Student: Which surface does this minibinder cover on its target, a glutathione S-transferase family protein from Microvirga?

The target sequence is: MRLYVSPTSPYARLACVMCLEARLEGLEIVILDPWQNPPELLNHNPACRVPALVVDDGDGNDPLAITESLLIADFAARRSGESDRLWFKDDSERQIGGICLGIIDAAAAIMAGRMVTSGSVNEIAFDSSLVARRRQAAIQRSLDRMEALLGARDEALGAQPGIAAFLPVIVVEYLQMRFGSAFESADRSQLASLVATLRDRPALASTRPLFTKFIPYDGAAAQ

The starting binder is: MYPFDMDKLEDALDELVKKLLKEGYSNSEIRDALDKMQDAVINGEIKKIETVEEFIRKELEKARQ

Here is the predicted structure of the unmutated complex.
Amino acid sequence: MRLYVSPTSPYARLACVMCLEARLEGLEIVILDPWQNPPELLNHNPACRVPALVVDDGDGNDPLAITESLLIADFAARRSGESDRLWFKDDSERQIGGICLGIIDAAAAIMAGRMVTSGSVNEIAFDSSLVARRRQAAIQRSLDRMEALLGARDEALGAQPGIAAFLPVIVVEYLQMRFGSAFESADRSQLASLVATLRDRPALASTRPLFTKFIPYDGAAAQ
Amino acid sequence: MYPFDMDKLEDALDELVKKLLKEGYSNSEIRDALDKMQDAVINGEIKKIETVEEFIRKELEKARQ
Repeated sequence: MRLYVSPTSPYARLACVMCLEARLEGLEIVILDPWQNPPELLNHNPACRVPALVVDDGDGNDPLAITESLLIADFAARRSGESDRLWFKDDSERQIGGICLGIIDAAAAIMAGRMVTSGSVNEIAFDSSLVARRRQAAIQRSLDRMEALLGARDEALGAQPGIAAFLPVIVVEYLQMRFGSAFESADRSQLASLVATLRDRPALASTRPLFTKFIPYDGAAAQ
Repeated sequence: MYPFDMDKLEDALDELVKKLLKEGYSNSEIRDALDKMQDAVINGEIKKIETVEEFIRKELEKARQ
């Protein structure tokens, strides 16, 4: 199996974490830049986006290609036979997952705006625009709602972590990378505790986004 | 946000990683040192790009002890 990813995409990180936690056989992680229109990616995903999982059972010329991070994550959980652990276990977990994916989408929209207006995700002039301010307010409200949902649970997500526990870590670390401390709050102690509990898991540690584009990435460190 | 130009930091790190690979450090060693450097940047412990290489090299030395 081959998983195409980019260095800092939280969507690619979700797929990568789920494939690593599922311990899929023969997983190769391939880092590429979708903006370069690589033929290797285009042959399997006409959208030219990451993540993309190519499943080759060794029996044909037409391997299965699965795109969209959530569909890849579901595939990994099912293929491992560990959906009870790895997938969403209840409606509270689904609600947390939806909030996390919404934060990722809002943050990605701000990054696209930075790129369009300045050519760099590190140039923050766009963030004062009406559209970007609305997205930032949505991220703040979503983080507060996630904190409340975490606090209302009888059982901690980190006890048997699956997708609903990995997504908060991916969210927090992506927001730190792109926004520094702008979304940090002492009032979100449940979220902070979950992140602290899980961030050193091999799949989360080995996939953490770095500031450099030239990444020394082993891909298999969690195995 | 951060006290320095993040594009300049990223460019400096790209060049440093190439240099560290040529010096024989493993991908895993370099990733671990970068991870600790990034935590230090996020926490405000690193304030100047010029100090980043020294920080990373100290972490690499500590990891080998």

Tutor: Mainly a loop from R208 to D218, plus patches around N122 and F179. Residues numbered above 100 are the target's; the rest are the binder's. All structures and outcomes here are predictions, with no measured affinity behind them. Each round is compared with the template, the best design so far.

Student: What about I to W at position 30 and Q to Y at position 38? I30 touches P216; Q38 lies against L210 and F211, hydrogen-bonding to the P209 and F211 backbone.

Tutor: The pair is predicted to be very harmful, and no reliable pose emerges. Either large ring might crowd the loop, and tyrosine cannot reproduce glutamine's amide bonding.

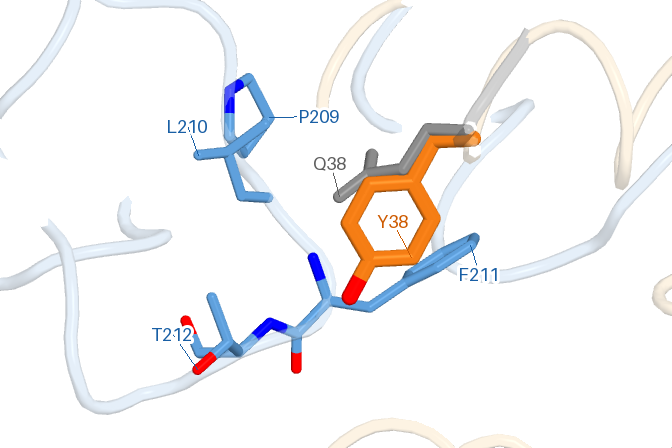
Q to Y at position 38, overlaid on the template's pose near P209 to T212, with the old side chain gray, the new orange and target residues blue. Dashes in these pictures mark polar contacts in a single prediction; the text counts only contacts that most of the models share.

Student: Next come Y to F at position 2 and E to Y at position 10. Y2 bonds to the Q176 backbone and touches G180; E10 bonds to N122 and touches F211.

Tutor: Predicted affinity holds level, so the template stays. F2 nestles against M177, F179, G180 and F211, and Y10 against F211 and T212. New packing may offset the lost hydrogen bonds.

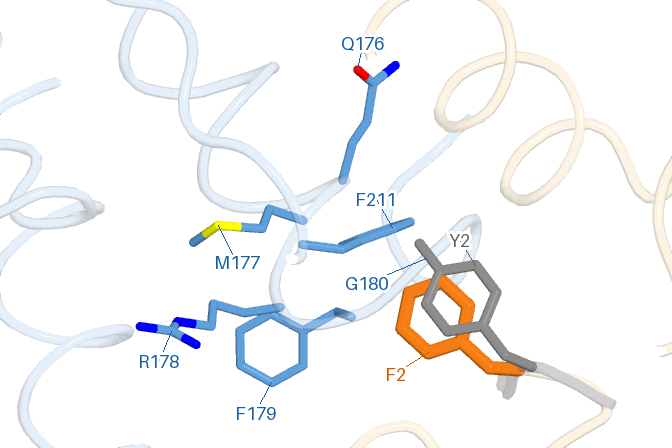
Y to F at position 2, beside Q176 to G180 and F211.

Student: And M to A at position 6 with Q to I at position 38? M6 rests on N122 and F211, and Q38 bonds to the loop backbone.

Tutor: The modelled interaction gets much weaker, with no trustworthy placement. Alanine offers less cover for F211 and isoleucine's side chain cannot hydrogen-bond; either could matter.

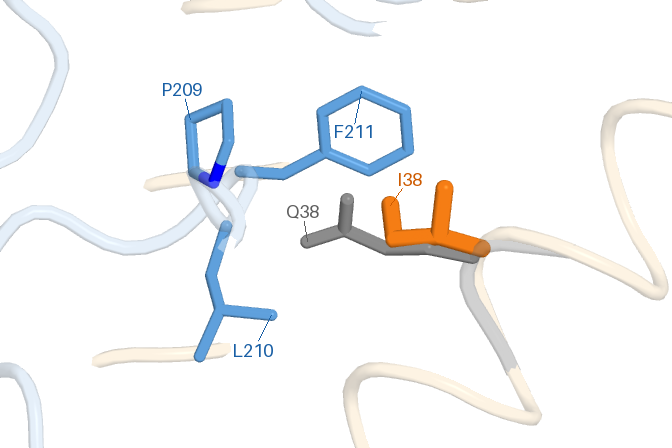
Q to I at position 38, overlaid on the template's pose near P209, L210 and F211.

Student: Take Y to I at position 2, K to P at position 18 and D to E at position 35. Y2 meets Q176 and G180, K18 touches F214, and D35 forms a salt bridge with R208.

Tutor: Predicted affinity falls sharply, and the pose is uncertain. Proline could disrupt the first helix, though its effect is not isolated.

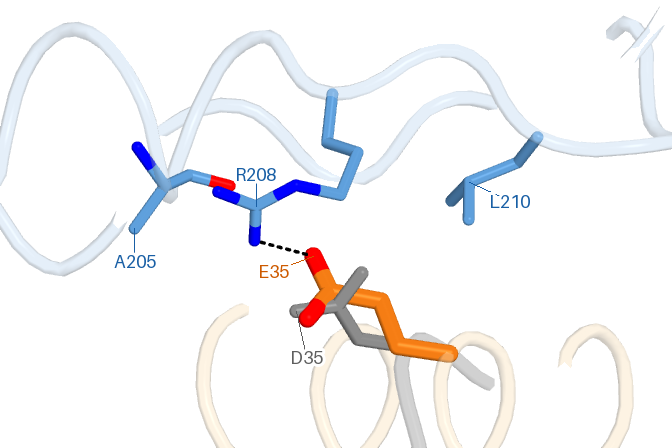
D to E at position 35, near A205, R208 and L210.

Student: How about L to I at position 9 and K to G at position 18, which touch F211 and F214 respectively?

Tutor: This is expected to be a weaker binder. Neither new residue keeps a steady contact, although Y2 reaches F211. Isoleucine's branching may suit F211 less well, and glycine may loosen the helix.

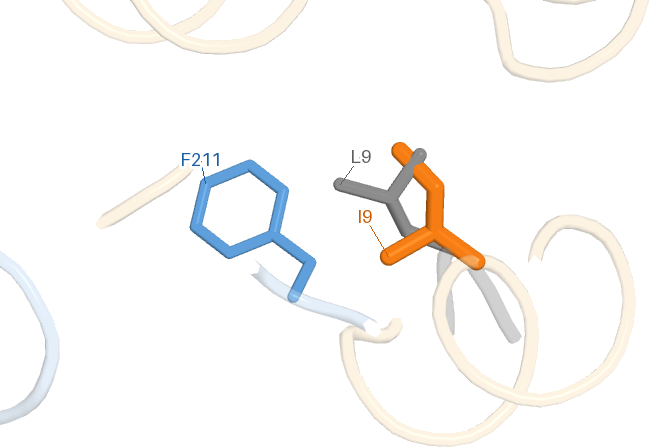
L to I at position 9, beside F211.

Student: Now Y to F at position 2, S to T at position 26 and E to A at position 54. Only Y2 has steady contacts, with Q176 and G180.

Tutor: These are expected to enhance affinity greatly, and all enter the template. F2 sits against F179, G180 and F211, plausibly a good home for a nonpolar ring. T26 and A54 stay off the target but could help the fold. Since F2 also appeared in an unchanged result, it cannot take sole credit.

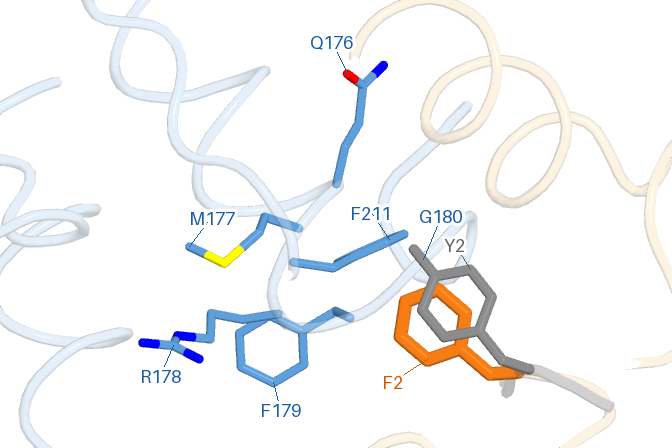
Y to F at position 2, beside Q176 to G180 and F211.

Student: What of F to M at position 2, where the ring meets F179, G180 and F211, and K to E at position 18, which touches F214?

Tutor: Together they are predicted to be very harmful. M2 retains only F211, and E18 has no stable contact. Losing the ring's packing may be costly, but this round cannot separate the substitutions.

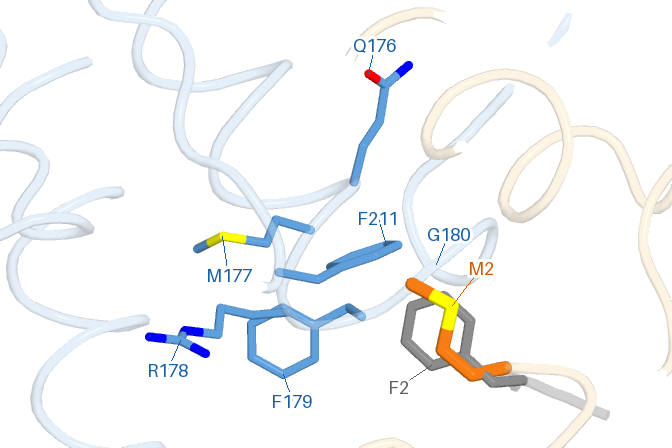
F to M at position 2, beside Q176 to G180 and F211.

Student: Consider L to V at position 34, M to F at position 37 and D to E at position 39. The originals touch L210, touch F211 and pair with R199, respectively.

Tutor: They are predicted to be harmless, without displacing the template. V34 still meets L210 and E39 still pairs with R199, probably because each keeps its chemistry. F37 loses F211, and F2 loses F179, at no evident net cost.

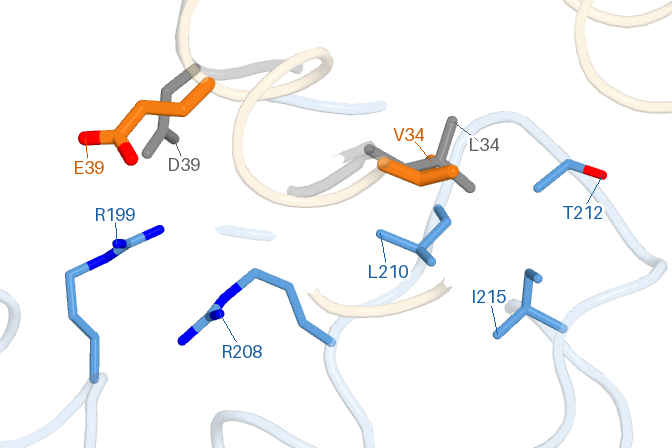
L to V at position 34 and D to E at position 39, near R199, R208, L210, T212 and I215.

Student: And R to Q at position 31 with I to M at position 42? R31 bonds to the R208 backbone and lies along S206, L210 and I215; I42 touches Q176.

Tutor: A large drop in affinity is predicted, with no dependable pose. Glutamine lacks arginine's reach and charge, which may matter, though M42 could contribute.

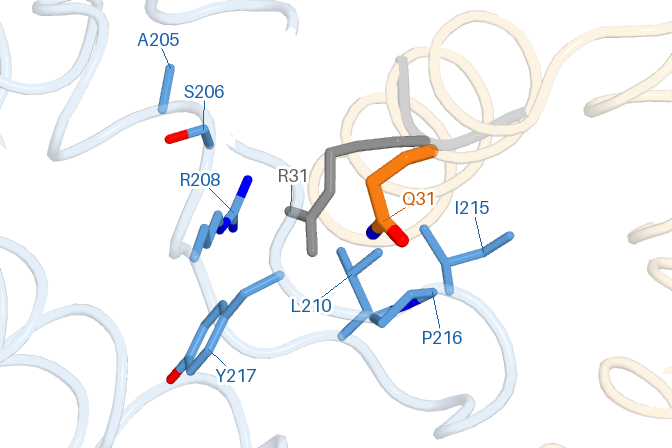
R to Q at position 31, overlaid on the template's pose near A205, S206, R208, L210 and I215 to Y217.

Student: Then M to Y at position 1, D to Y at position 14 and D to Y at position 35? M1 touches I124 and F179, D14 bonds to T212 and touches F214, and D35 pairs with R208.

Tutor: The modelled interaction gets weaker. Y1 adds hydrogen bonds to D127, Q136 and the F179 backbone, and Y35 bonds to the R208 backbone. But Y14 only grazes T212, while L13, V17 and K18 lose loop contacts. Perhaps loosening the first helix's hold outweighs the gains.

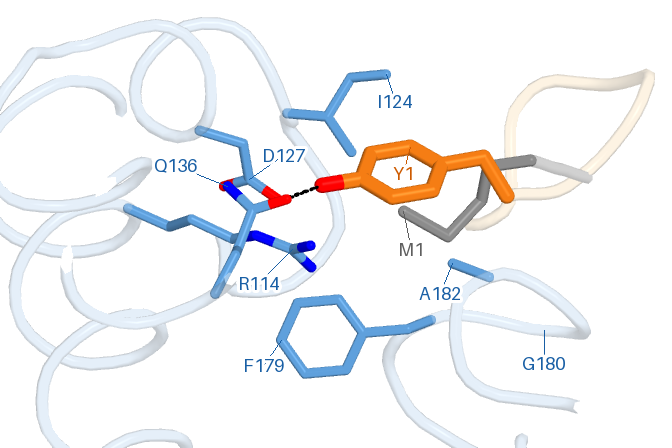
M to Y at position 1, near R114, I124, D127, Q136, F179, G180 and A182.

Student: Next are F to Y at position 2, R to W at position 31 and V to A at position 41. F2 and V41 both touch F211, and R31 bonds to the R208 backbone.

Tutor: Expect a much weaker binder, whose placement is unresolved. Y2 gave a defined pose in the starting design, so suspicion falls more on tryptophan's bulk or alanine's reduced packing.

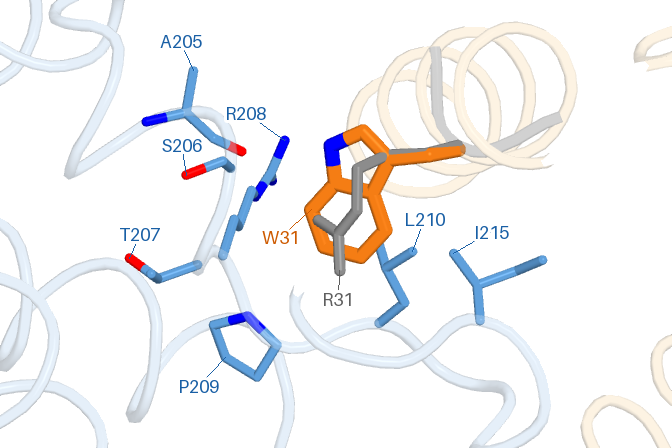
R to W at position 31, overlaid on the template's pose near A205 to L210 and I215.

Student: What about K to E at position 18 with D to S at position 35? K18 touches F214, and D35 pairs with R208.

Tutor: Predicted affinity rises, and both join the template. S35 hydrogen-bonds to R208, so that salt bridge seems dispensable. E18 makes no steady contact, while M1 and D14 gain bonds to the F179 and K213 backbone, respectively. In hindsight, methionine at position 2 was probably the trouble in the earlier E18 variant.

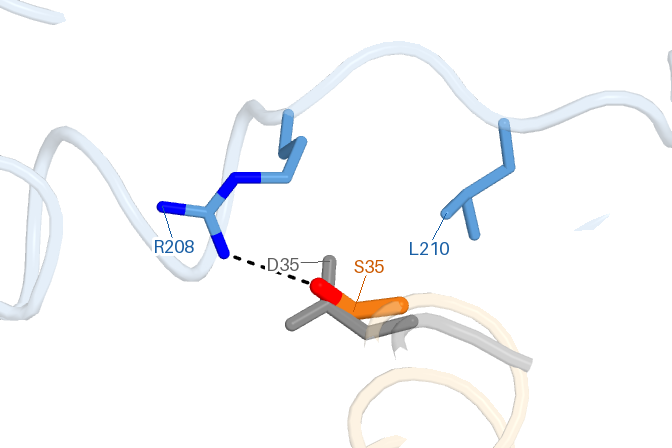
D to S at position 35, beside R208 and L210.

Student: And M to G at position 1 with D to K at position 11? M1 touches I124 and bonds backbone to backbone with F179; D11 has no steady partner.

Tutor: This pair is predicted to be helpful and is carried forward. G1 keeps the F179 bond, which needs no side chain, and K11 stays off the target. F2, L13 and V17 gain packing on R178, T212 and F214, respectively, perhaps through subtle reseating. The contacts do not show which substitution is responsible.

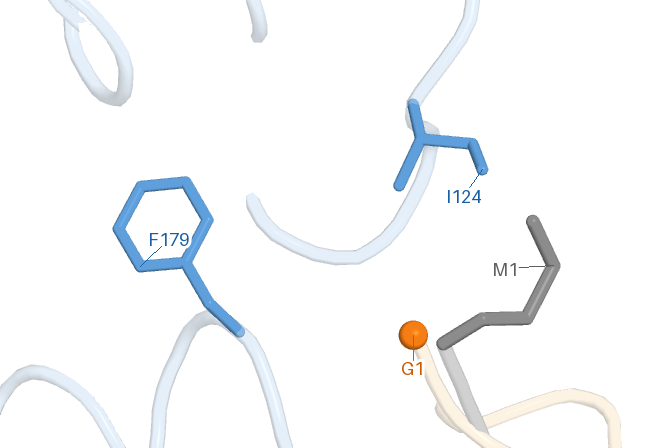
M to G at position 1, beside I124 and F179.

Student: How about E to A at position 10 and S to A at position 28, which hydrogen-bond to N122 and D218 respectively?

Tutor: Expected affinity is about unchanged, and the template stays. A10 merely brushes F211 and T212, and A28 loses contact, suggesting both bonds contribute little.

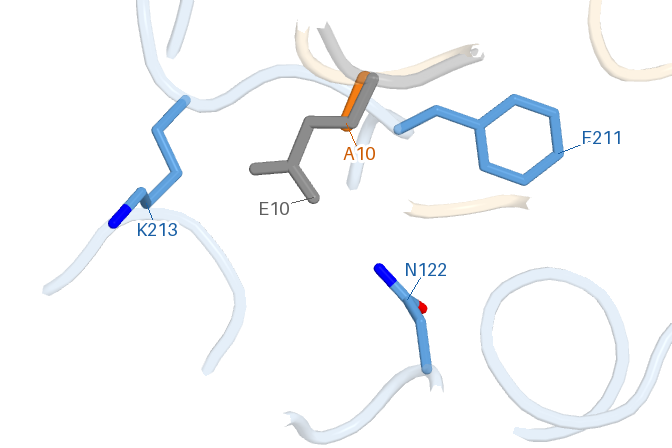
E to A at position 10, near N122, F211 and K213.

Student: Take G to L at position 1, L to I at position 21 and R to K at position 31. G1 bonds to F179 and L21 has no steady contact. R31 now bonds to the backbone of A205, S206, R208, I215 and P216.

Tutor: They are expected to reduce affinity. L1 loses the F179 bond, and I21 stays clear. K31 pairs with D218 but keeps backbone bonding only to S206. Lysine probably cannot replace arginine's broad fan of hydrogen-bond donors.

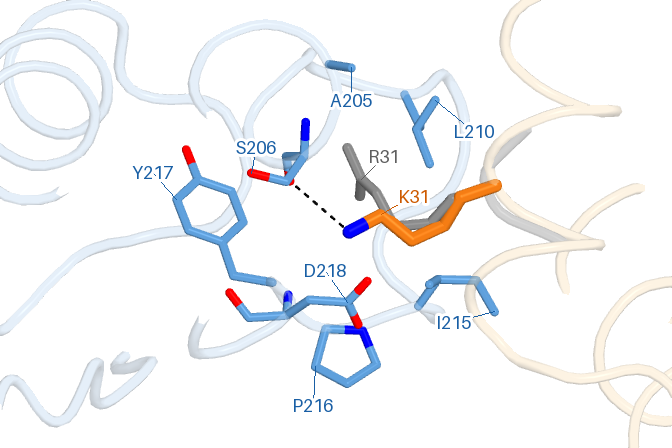
R to K at position 31, near A205, S206, L210 and I215 to D218.

Student: And S to D at position 28 with Q to M at position 38? S28 bonds to D218, and Q38 to the P209 and F211 backbone.

Tutor: The modelled interaction gets weaker. D28 puts negative charge beside D218. M38 contacts Q176, M177, L210 and F211 without the backbone bonds, and R31 loses R208 and L210. Repulsion and lost bonding could both contribute.

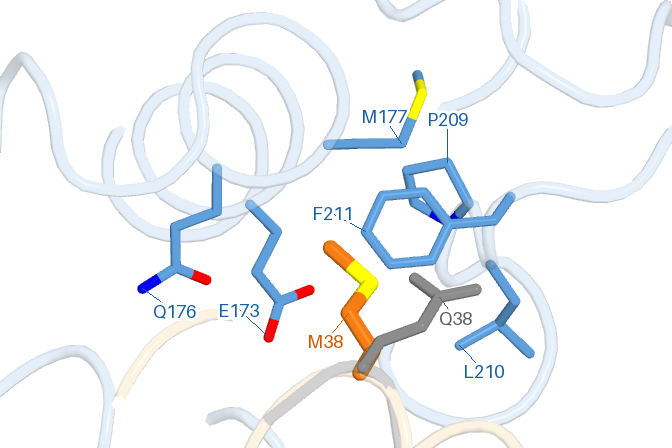
Q to M at position 38, near E173, Q176, M177 and P209 to F211.

Student: Which design is best overall, and what does this target want?

Tutor: The template carrying G1, F2, K11, E18, T26, S35 and A54 is expected to be a far stronger binder than the start, with a confidently modelled interface.

Its sequence is: GFPFDMDKLEKALDELVEKLLKEGYTNSEIRDALSKMQDAVINGEIKKIETVEAFIRKELEKARQ

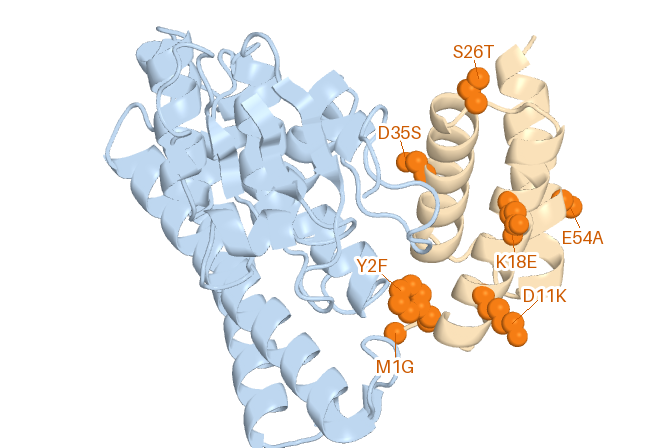
The final complex, target pale blue and binder pale orange, with side chains that differ from the start as orange spheres.

Tutor: The predictions favor arginine at position 31 and glutamine at 38, both bonding to the target's loop backbone. Every variant replacing either fared worse, though always alongside other substitutions. They also favor nonpolar side chains around F211, from F2, M6, L9, L13 and V41, with D14 bonding to T212. Position 1 can be glycine, a small polar residue suits 35, and 10, 34 and 39 appear flexible. Likely things to avoid are bulky rings at 14, 31 or 38, proline or glycine within the first helix, and negative charge beside D218.